Mutating a nanobody against a ribonuclease P protein

The target is the protein component of ribonuclease P from Eggerthellaceae.

Target sequence: MRNTIKSSTEISSIFTHGKRYNTSGMTLIVLDAQHGPSGRVAFIAGKKNGNAVWRNAAKRRMRALCADFGGSISGLDIVFLAKRRILQLPYQKLQNEGMKIMRSLRKEEAQRNEQEA

Starting nanobody, numbered sequentially along the chain: DVQLVESGGGLVQAGGSLRLSCAASGFTFGDSLMYWGRQAPGKGREWVSGILAKSGRTAYASSVKGRFTISRDNAKNTLYLQMNNLKPEDTALYYCVKLVISGSSSDGEYDYEEYWGQGTQVTVSS

The predicted pose of the binder on its target:
């Protein structure tokens, strides 16, 4: 199950204050959750990188990758930001690169929760 | 038409101060997320400081925190960057940027667009 970020104001905050993790096809922008313990995700594409067809396809690809990663991470808000090349790169490459970042984030959050428990 | 016009740049000695201004028109300034970016010669663009529209919450790149202050004057449709204790590494073309987030919030899917001004040059001599 995946909670999504439903406010453009919160997206703007994450865009401005989040820590960026780059891959060849997308950037993950991560901020500690500010509205409770549940993790949330959002998928974003830039208008200068492509038309509406491209942007929708890029977001669909990122949503599929997010599902492969196991969805949201408790305690974190994560924005998936498409790069221009996301639809030109092999899906497996995107999957492998993103999984490494997501696994590292889950490990850090598990350690933090263990210390706070 | 979104228009962003930066001013206040110039040549200054290290340790000095400058105040940059960005005159904004063509949109509802008070509702907009604004930030300052910069580009040093031969380098990529770097985010410097941002200010949220509604909360007014500010954020700074670590390289400028404690030295730079972002502010906005909604009555004058103007964004400011007060730069104190300037260093040679602050030498760059400084840009005012408007960020727009749009799209359906119900699916967690959004578009974004950035509007950049022409920039104002800041040169810090040692």
């Amino acid at each position: 199950m995946r909670n999504t970020i439903k406010s453009s104001t919160e997206i703007s905050s994450i865009f401005t204050h989040g820590k960026r993790y780059n891959t060849s096809g997308m950037t993950l922008i991560v901020l500690d959750a500010q509205h409770g313990p549940s993790g949330r995700v959002a998928f974003i594409a830039g208008k200068k990188n492509g038309n509406a067809v491209w942007r929708n396809a890029a977001k669909r690809r990122m949503r599929a990758l997010c599902a492969d990663f196991g969805g949201s991470i408790s305690g974190l808000d994560i924005v998936f930001l498409a790069k221009r090349r996301i639809l030109q790169l092999p899906y497996q490459k995107l999957q492998n690169e993103g999984m490494k970042i997501m696994r590292s984030l889950r490990k850090e959050e598990a350690q933090r929760n263990e210390q706070e428990a | 038409d979104v228009q962003l016009v930066e001013s206040g740049g110039g040549l200054v000695q290290a340790g000095g101060s400058l105040r940059l201004s960005c005159a904004a028109s063509g949109f509802t300034f008070g509702d907009s997320l604004m930030y300052w970016g910069r580009q040093a010669p031969g380098k990529g663009r770097e985010w410097v400081s941002g200010i949220l529209a509604k909360s007014g919450r500010t954020a700074y790149a670590s390289s400028v925190k404690g030295r730079f202050t972002i502010s906005r004057d909604n009555a004058k449709n103007t964004l400011y960057l007060q730069m104190n204790n300037l260093k040679p590494e602050d030498t760059a073309l400084y840009y005012c940027v408007k960020l727009v987030i749009s799209g359906s919030s119900s699916d967690g899917e959004y578009d974004y667009e950035e509007y950049w001004g022409q920039g104002t040059q800041v040169t810090v001599s040692s």

Every structure and binding outcome here is computed rather than measured.

The first candidate carries L33D, A59N and Y112P. In the starting binder, L33 touches target S12, A59 meets target T16 and H17, and Y112 lies against target I44, A45, G46 and L81, with backbone hydrogen bonds to A45 and K47. Does binding get worse or better?

Result: Better, by prediction, and this becomes the parent, the design we build on. The binder repositions, D33 hydrogen-bonds to target S12, and N59 to the backbone of target H17. P112 gives up the backbone bonds and rests on target F15 and I44. New polar bonds and a compact hydrophobic fit may both help, but no mutation can take sole credit.

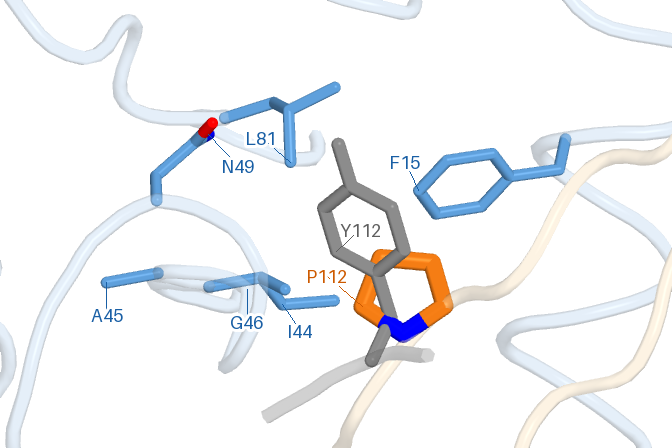
Y112P, with the old side chain gray, the new one orange, and target F15, I44, A45, G46 and L81 blue. These views use one predicted model apiece and draw its polar contacts as dashes; a bond that most other predictions lack is treated as absent in the text.

Now take L99V with S104D. Binder L99 contacts target S12 and F15, while S104 has no lasting partner. These mutations would impair recognition: true?

Result: Not true; predicted recognition improves, and both join the parent. V99 keeps the same partners, and D104 stays free. Valine may fit more comfortably, or added negative charge may suit this basic target; the contacts do not settle it.

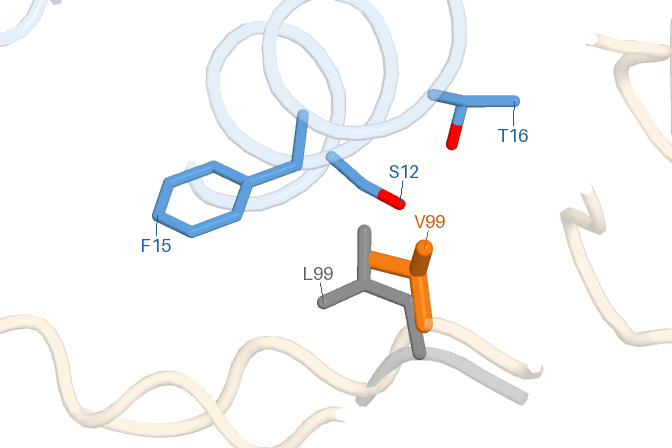
L99V beside target S12, F15 and T16.

Binder D33 hydrogen-bonds to target S12, and I101 covers target S8, I11, S12 and F15. Binder Y110 bonds to the target backbone from I5 to S7 and touches S8, I11 and I44. How is binding affected by D33N, I101S and Y110R?

Result: Very negatively, in the prediction, so the parent stays. N33 keeps its bond, but S101 only grazes target S12, and R110 holds only target K6. Lost hydrophobic cover is a likely cause, though the mutations cannot be separated.

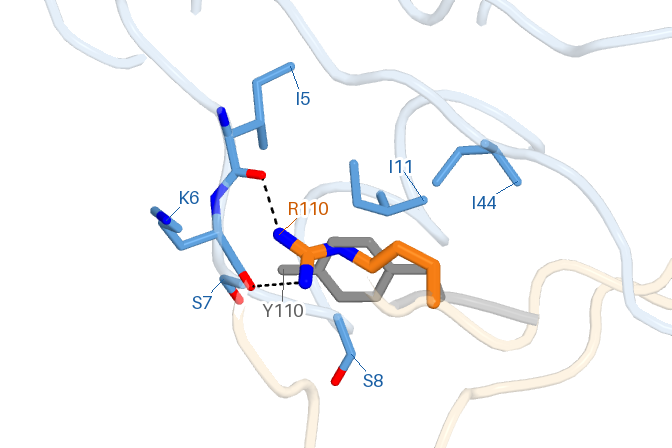
Y110R with target I5, K6, S7, S8, I11 and I44.

Binder G108 just brushes target F43 and K59. Should G108N be considered a gain-of-binding mutation?

Result: No, predicted binding is about the same, and the parent stands. N108 finds no stable partner, so it probably has little to add.

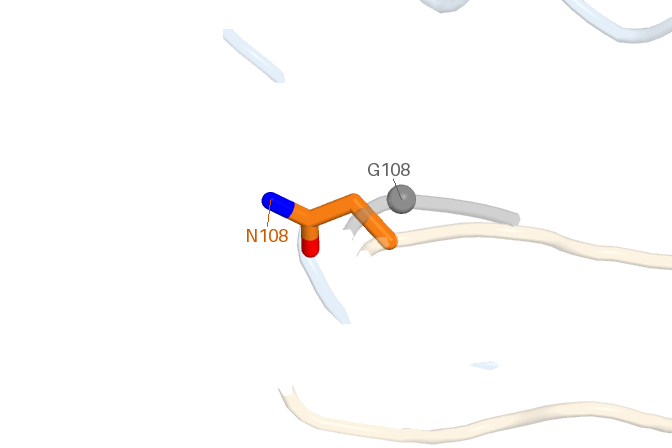
G108N, with no target residue near enough to draw.

Binder Y35 touches target T16 and hydrogen-bonds to target R20. Binder G108 makes only glancing contact, and D111 lies against target K47, bonding to its backbone. How do Y35G, G108D and D111Y alter the interaction?

Result: The predicted interaction is greatly diminished, and none is kept. No reliable bound structure emerges, so there are no contacts to explain why. Removing the tyrosine at 35 is one suspect.

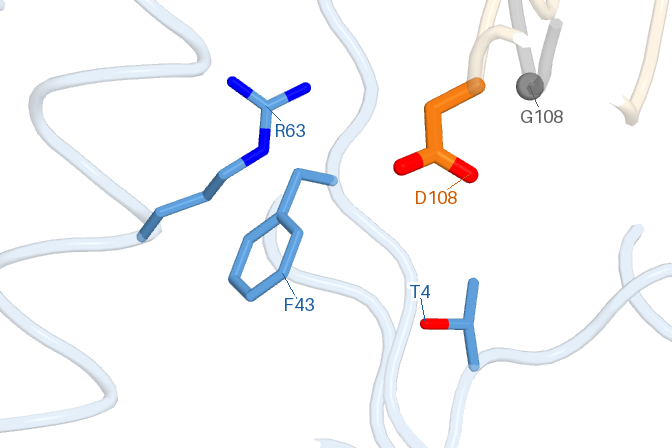
G108D with target T4, F43 and R63.

Binder T58 skims target H17, I101 covers the target helix from S8 to F15, and D111 holds target K47. What happens if we go with T58N, I101N and D111Q?

Result: Modelled binding gets much weaker, and the parent remains. N58 still skims target H17. N101 bonds to target T9 but leaves I11 and F15, while Q111 trades target K47 for F15, I44 and L81. As with serine, a polar residue at 101 may leave hydrophobic surface poorly covered.

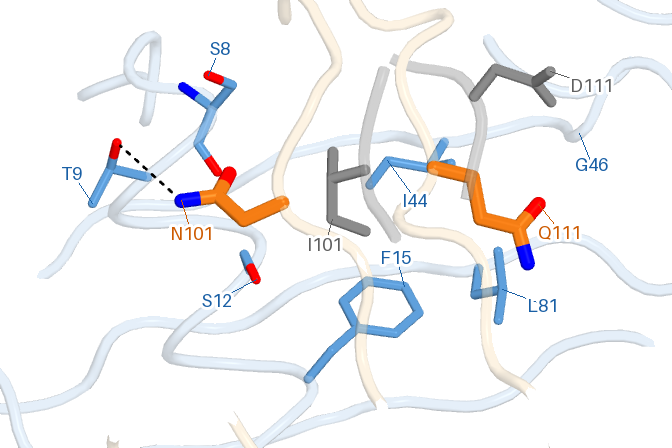
D111Q and I101N among target S8, T9, S12, F15, I44 and L81.

Binder I51 has only faint contact with target T16 and H17. Can you tell whether binding gets worse or better with I51M?

Result: Neither, by prediction, so isoleucine stays. M51 is just as peripheral, which probably explains why another hydrophobic side chain makes little difference.

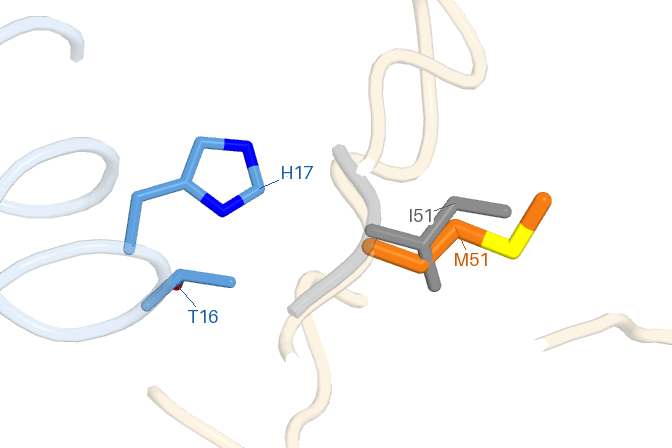
I51M near target T16 and H17.

Consider Y35H alone, replacing the binder tyrosine that touches target T16 and bonds to R20. It would impair recognition: true?

Result: True, predicted recognition is badly impaired, and tyrosine stays. H35 touches target F15 and T16 but makes no bond to R20. The binder moves, and its W47 loses its hold on target T16 and H17. Tyrosine's longer reach and hydroxyl appear to anchor this region.

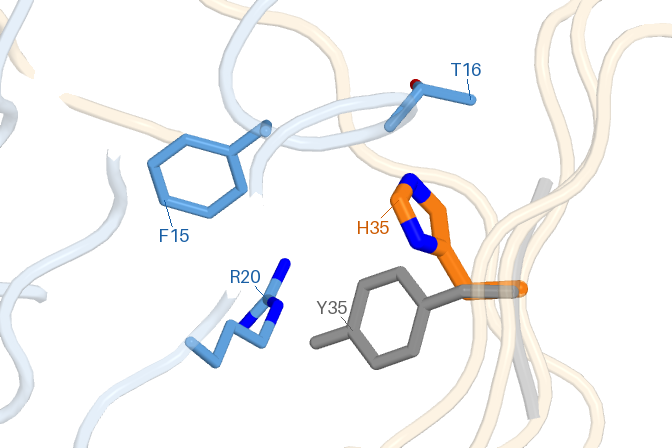
Y35H with target F15, T16 and R20, the old binder overlaid on the new pose.

Binder Y35 bonds to target R20, V99 meets target S12 and F15, and P112 rests on target F15 and I44. How is binding affected by Y35F, V99I and P112W?

Result: Negatively, by a large predicted margin, and the candidate is dropped. In a shifted complex, F35 only grazes the target and I99 has no steady partner. W112 restores backbone bonds to target A45 and K47. Phenylalanine lacks the hydroxyl for bonding to target R20, which plausibly contributes to the loss.

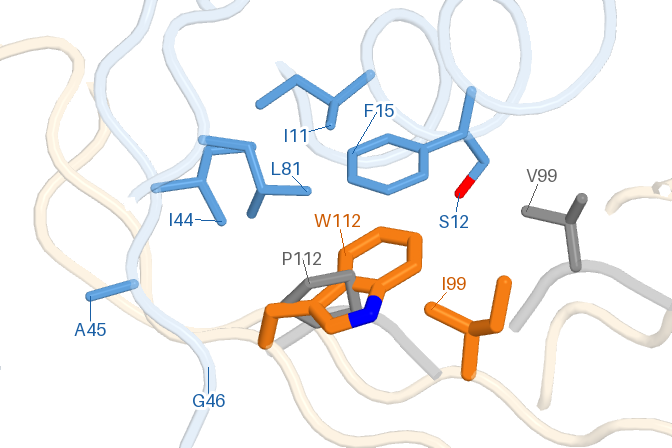
P112W and V99I with target S12, F15, I44, A45 and G46.

Binder F29, in CDR1, makes no lasting contact with the target. Does F29V count as a gain-of-binding mutation?

Result: Yes, it is predicted to gain binding, and this is the new parent. V29 also stays clear of the target, although binder Y35 now leans against target R20 as well as bonding to it. The loop may settle differently, but direct contacts do not explain the gain.

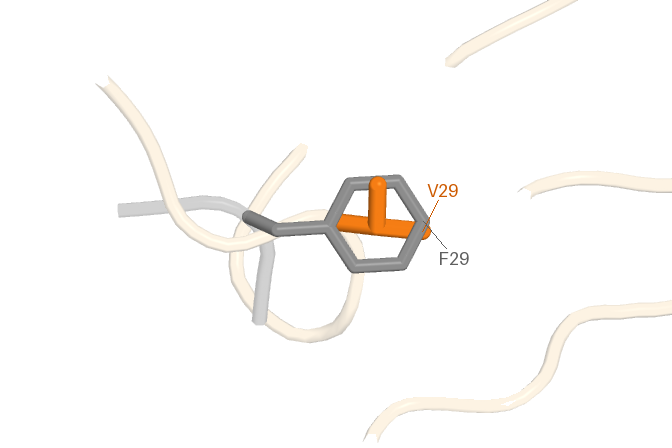
F29V, with no target residue close enough to show.

The backbone of binder R57 bonds to target H17, and V99 touches target S12 and F15. Binder Y110 engages target K6, S7, S8, I11 and I44. How do R57K, V99I and Y110D alter the interaction?

Result: The computed interaction is diminished, so the parent is retained. K57 keeps the backbone bond, I99 touches only target F15, and D110 only target I44. Binder S105 picks up target S7 and S8, while Y35 leaves target T16. Thinner packing overall may be responsible.

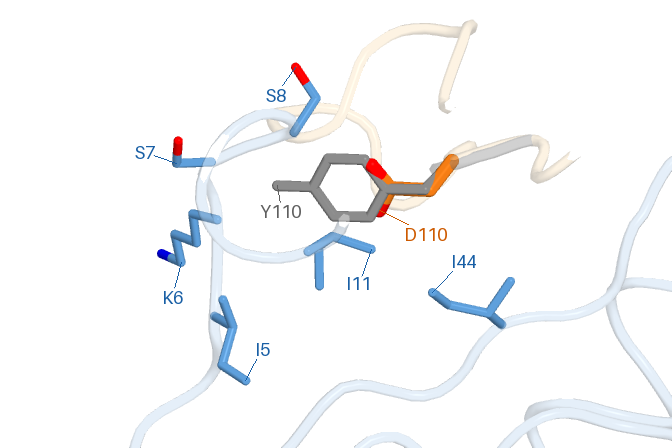
Y110D with target K6, S7, S8, I11 and I44.

What happens if we pair Y110D with I51K? Binder Y110 has those same broad contacts, and I51 brushes target T16 and H17.

Result: Nothing really; predicted binding is roughly unchanged, and neither is adopted. K51 stays peripheral. D110 touches target I44 and bonds through its backbone to target R55, while binder S105 again takes up target S7 and S8, perhaps compensating. Y110 therefore seems replaceable, and the previous loss cannot simply be blamed on Y110D.

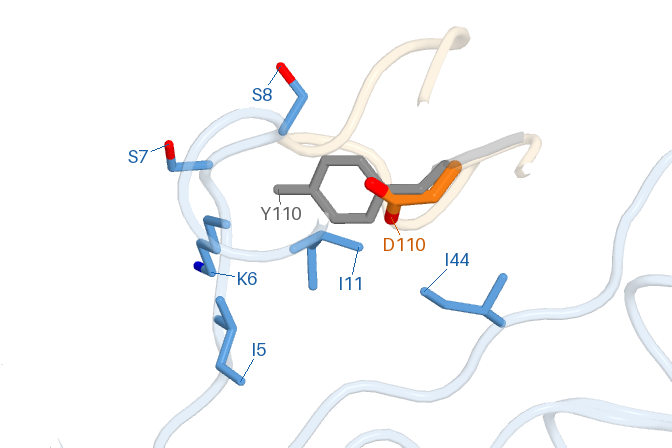
Y110D beside target I5 through S8, I11 and I44.

Binder L52 lies across target S13, T16 and H17, N59 bonds to the backbone of target H17, and V99 meets target S12 and F15. Is binding worse or better with L52M, N59T and V99F?

Result: Far worse, by prediction, and the parent stays. M52 merely grazes target T9, T59 bonds to the backbone of target T16, and F99 keeps only target F15. The binder shifts, and its Y35 loses target T16 and R20. Together, the altered shapes probably unseat it from the helix.

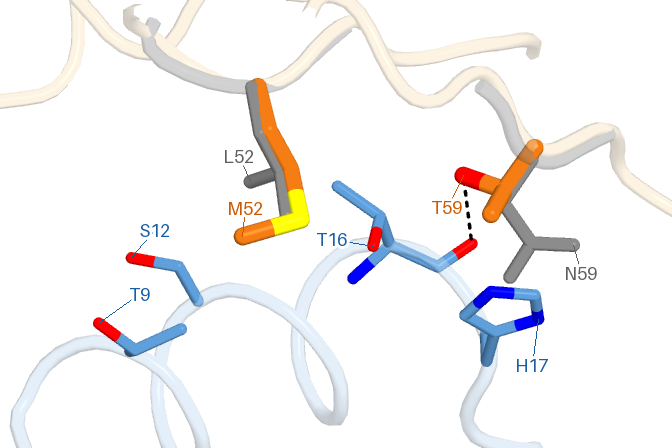
L52M and N59T with target T9, S12, T16 and H17, the old binder overlaid on the new pose.

Take I51M, S105Y and P112L. Binder I51 skims target T16 and H17, S105 brushes target K6, and P112 sits on target F15 and I44. Recognition would suffer: true?

Result: True, modelled recognition suffers greatly, and none is carried forward. M51 has no stable contact, Y105 bonds to target S8, and L112 makes backbone bonds to target A45 and K47. But binder Y35 loses target T16 and R20, and binder R45 nears the like-charged target K48. Since I51M alone is neutral, the other mutations are likelier causes.

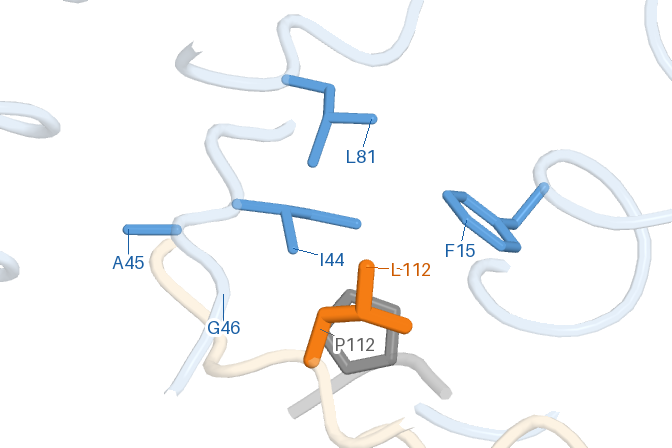
P112L with target F15, I44, A45, G46 and L81.

Binder Y35 holds target T16 and R20, R57 makes its backbone bond to target H17, and V99 touches target S12 and F15. How is binding affected by Y35Q, R57K and V99L?

Result: Negatively, with a large predicted loss, and the parent stands. Q35 bonds to the backbone of target F15 instead of to R20, K57 keeps its bond, and L99 touches only target F15. Losing the link to R20 is again a plausible cause, though it is not isolated here.

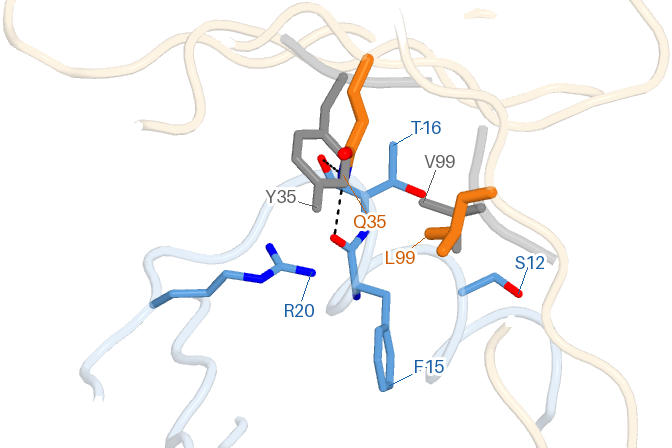
Y35Q and V99L with target S12, F15, T16 and R20.

The best design carries F29V, L33D, A59N, L99V, S104D and Y112P. It is predicted to bind far better than the start, with a confidently modelled interface.

Final sequence: DVQLVESGGGLVQAGGSLRLSCAASGFTVGDSDMYWGRQAPGKGREWVSGILAKSGRTNYASSVKGRFTISRDNAKNTLYLQMNNLKPEDTALYYCVKVVISGDSSDGEYDPEEYWGQGTQVTVSS

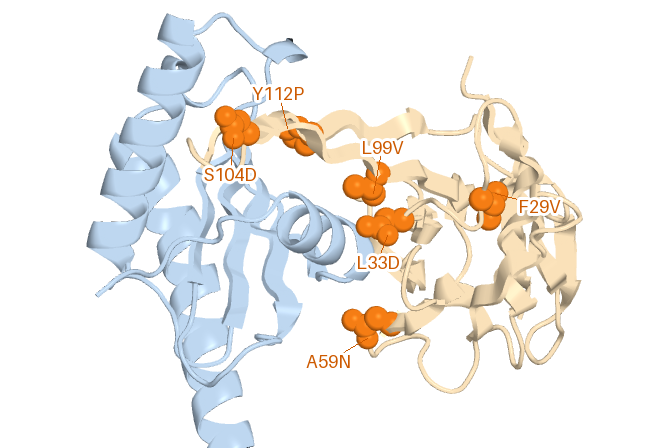
The final complex, with the target pale blue, the binder pale orange, and side chains changed from the start as orange spheres.

So what does this target want? The predictions favor a binder that grips the target helix from S8 to H17 and reaches R20. The clearest preference is tyrosine at binder position 35, bonding to target R20. Around target S12, T16 and H17, the favored design combines polar D33 and N59 with hydrophobic W47 and L52.

For the target's hydrophobic I11, F15 and I44, the predictions favor compact nonpolar binder residues, V99, I101 and P112, though that evidence comes from combined mutations. Binder E109 and E114 form salt bridges with target R55 and R20 respectively, and D111 holds target K47. Binder Y110 makes broad contacts but can give way to aspartate in at least one setting. Away from the interface, valine is preferred to phenylalanine at 29.

The predictions argue against replacing binder Y35, and against combinations that make 101 polar or enlarge 99 or 112. Extra hydrogen bonds elsewhere do not appear to repay losing target R20.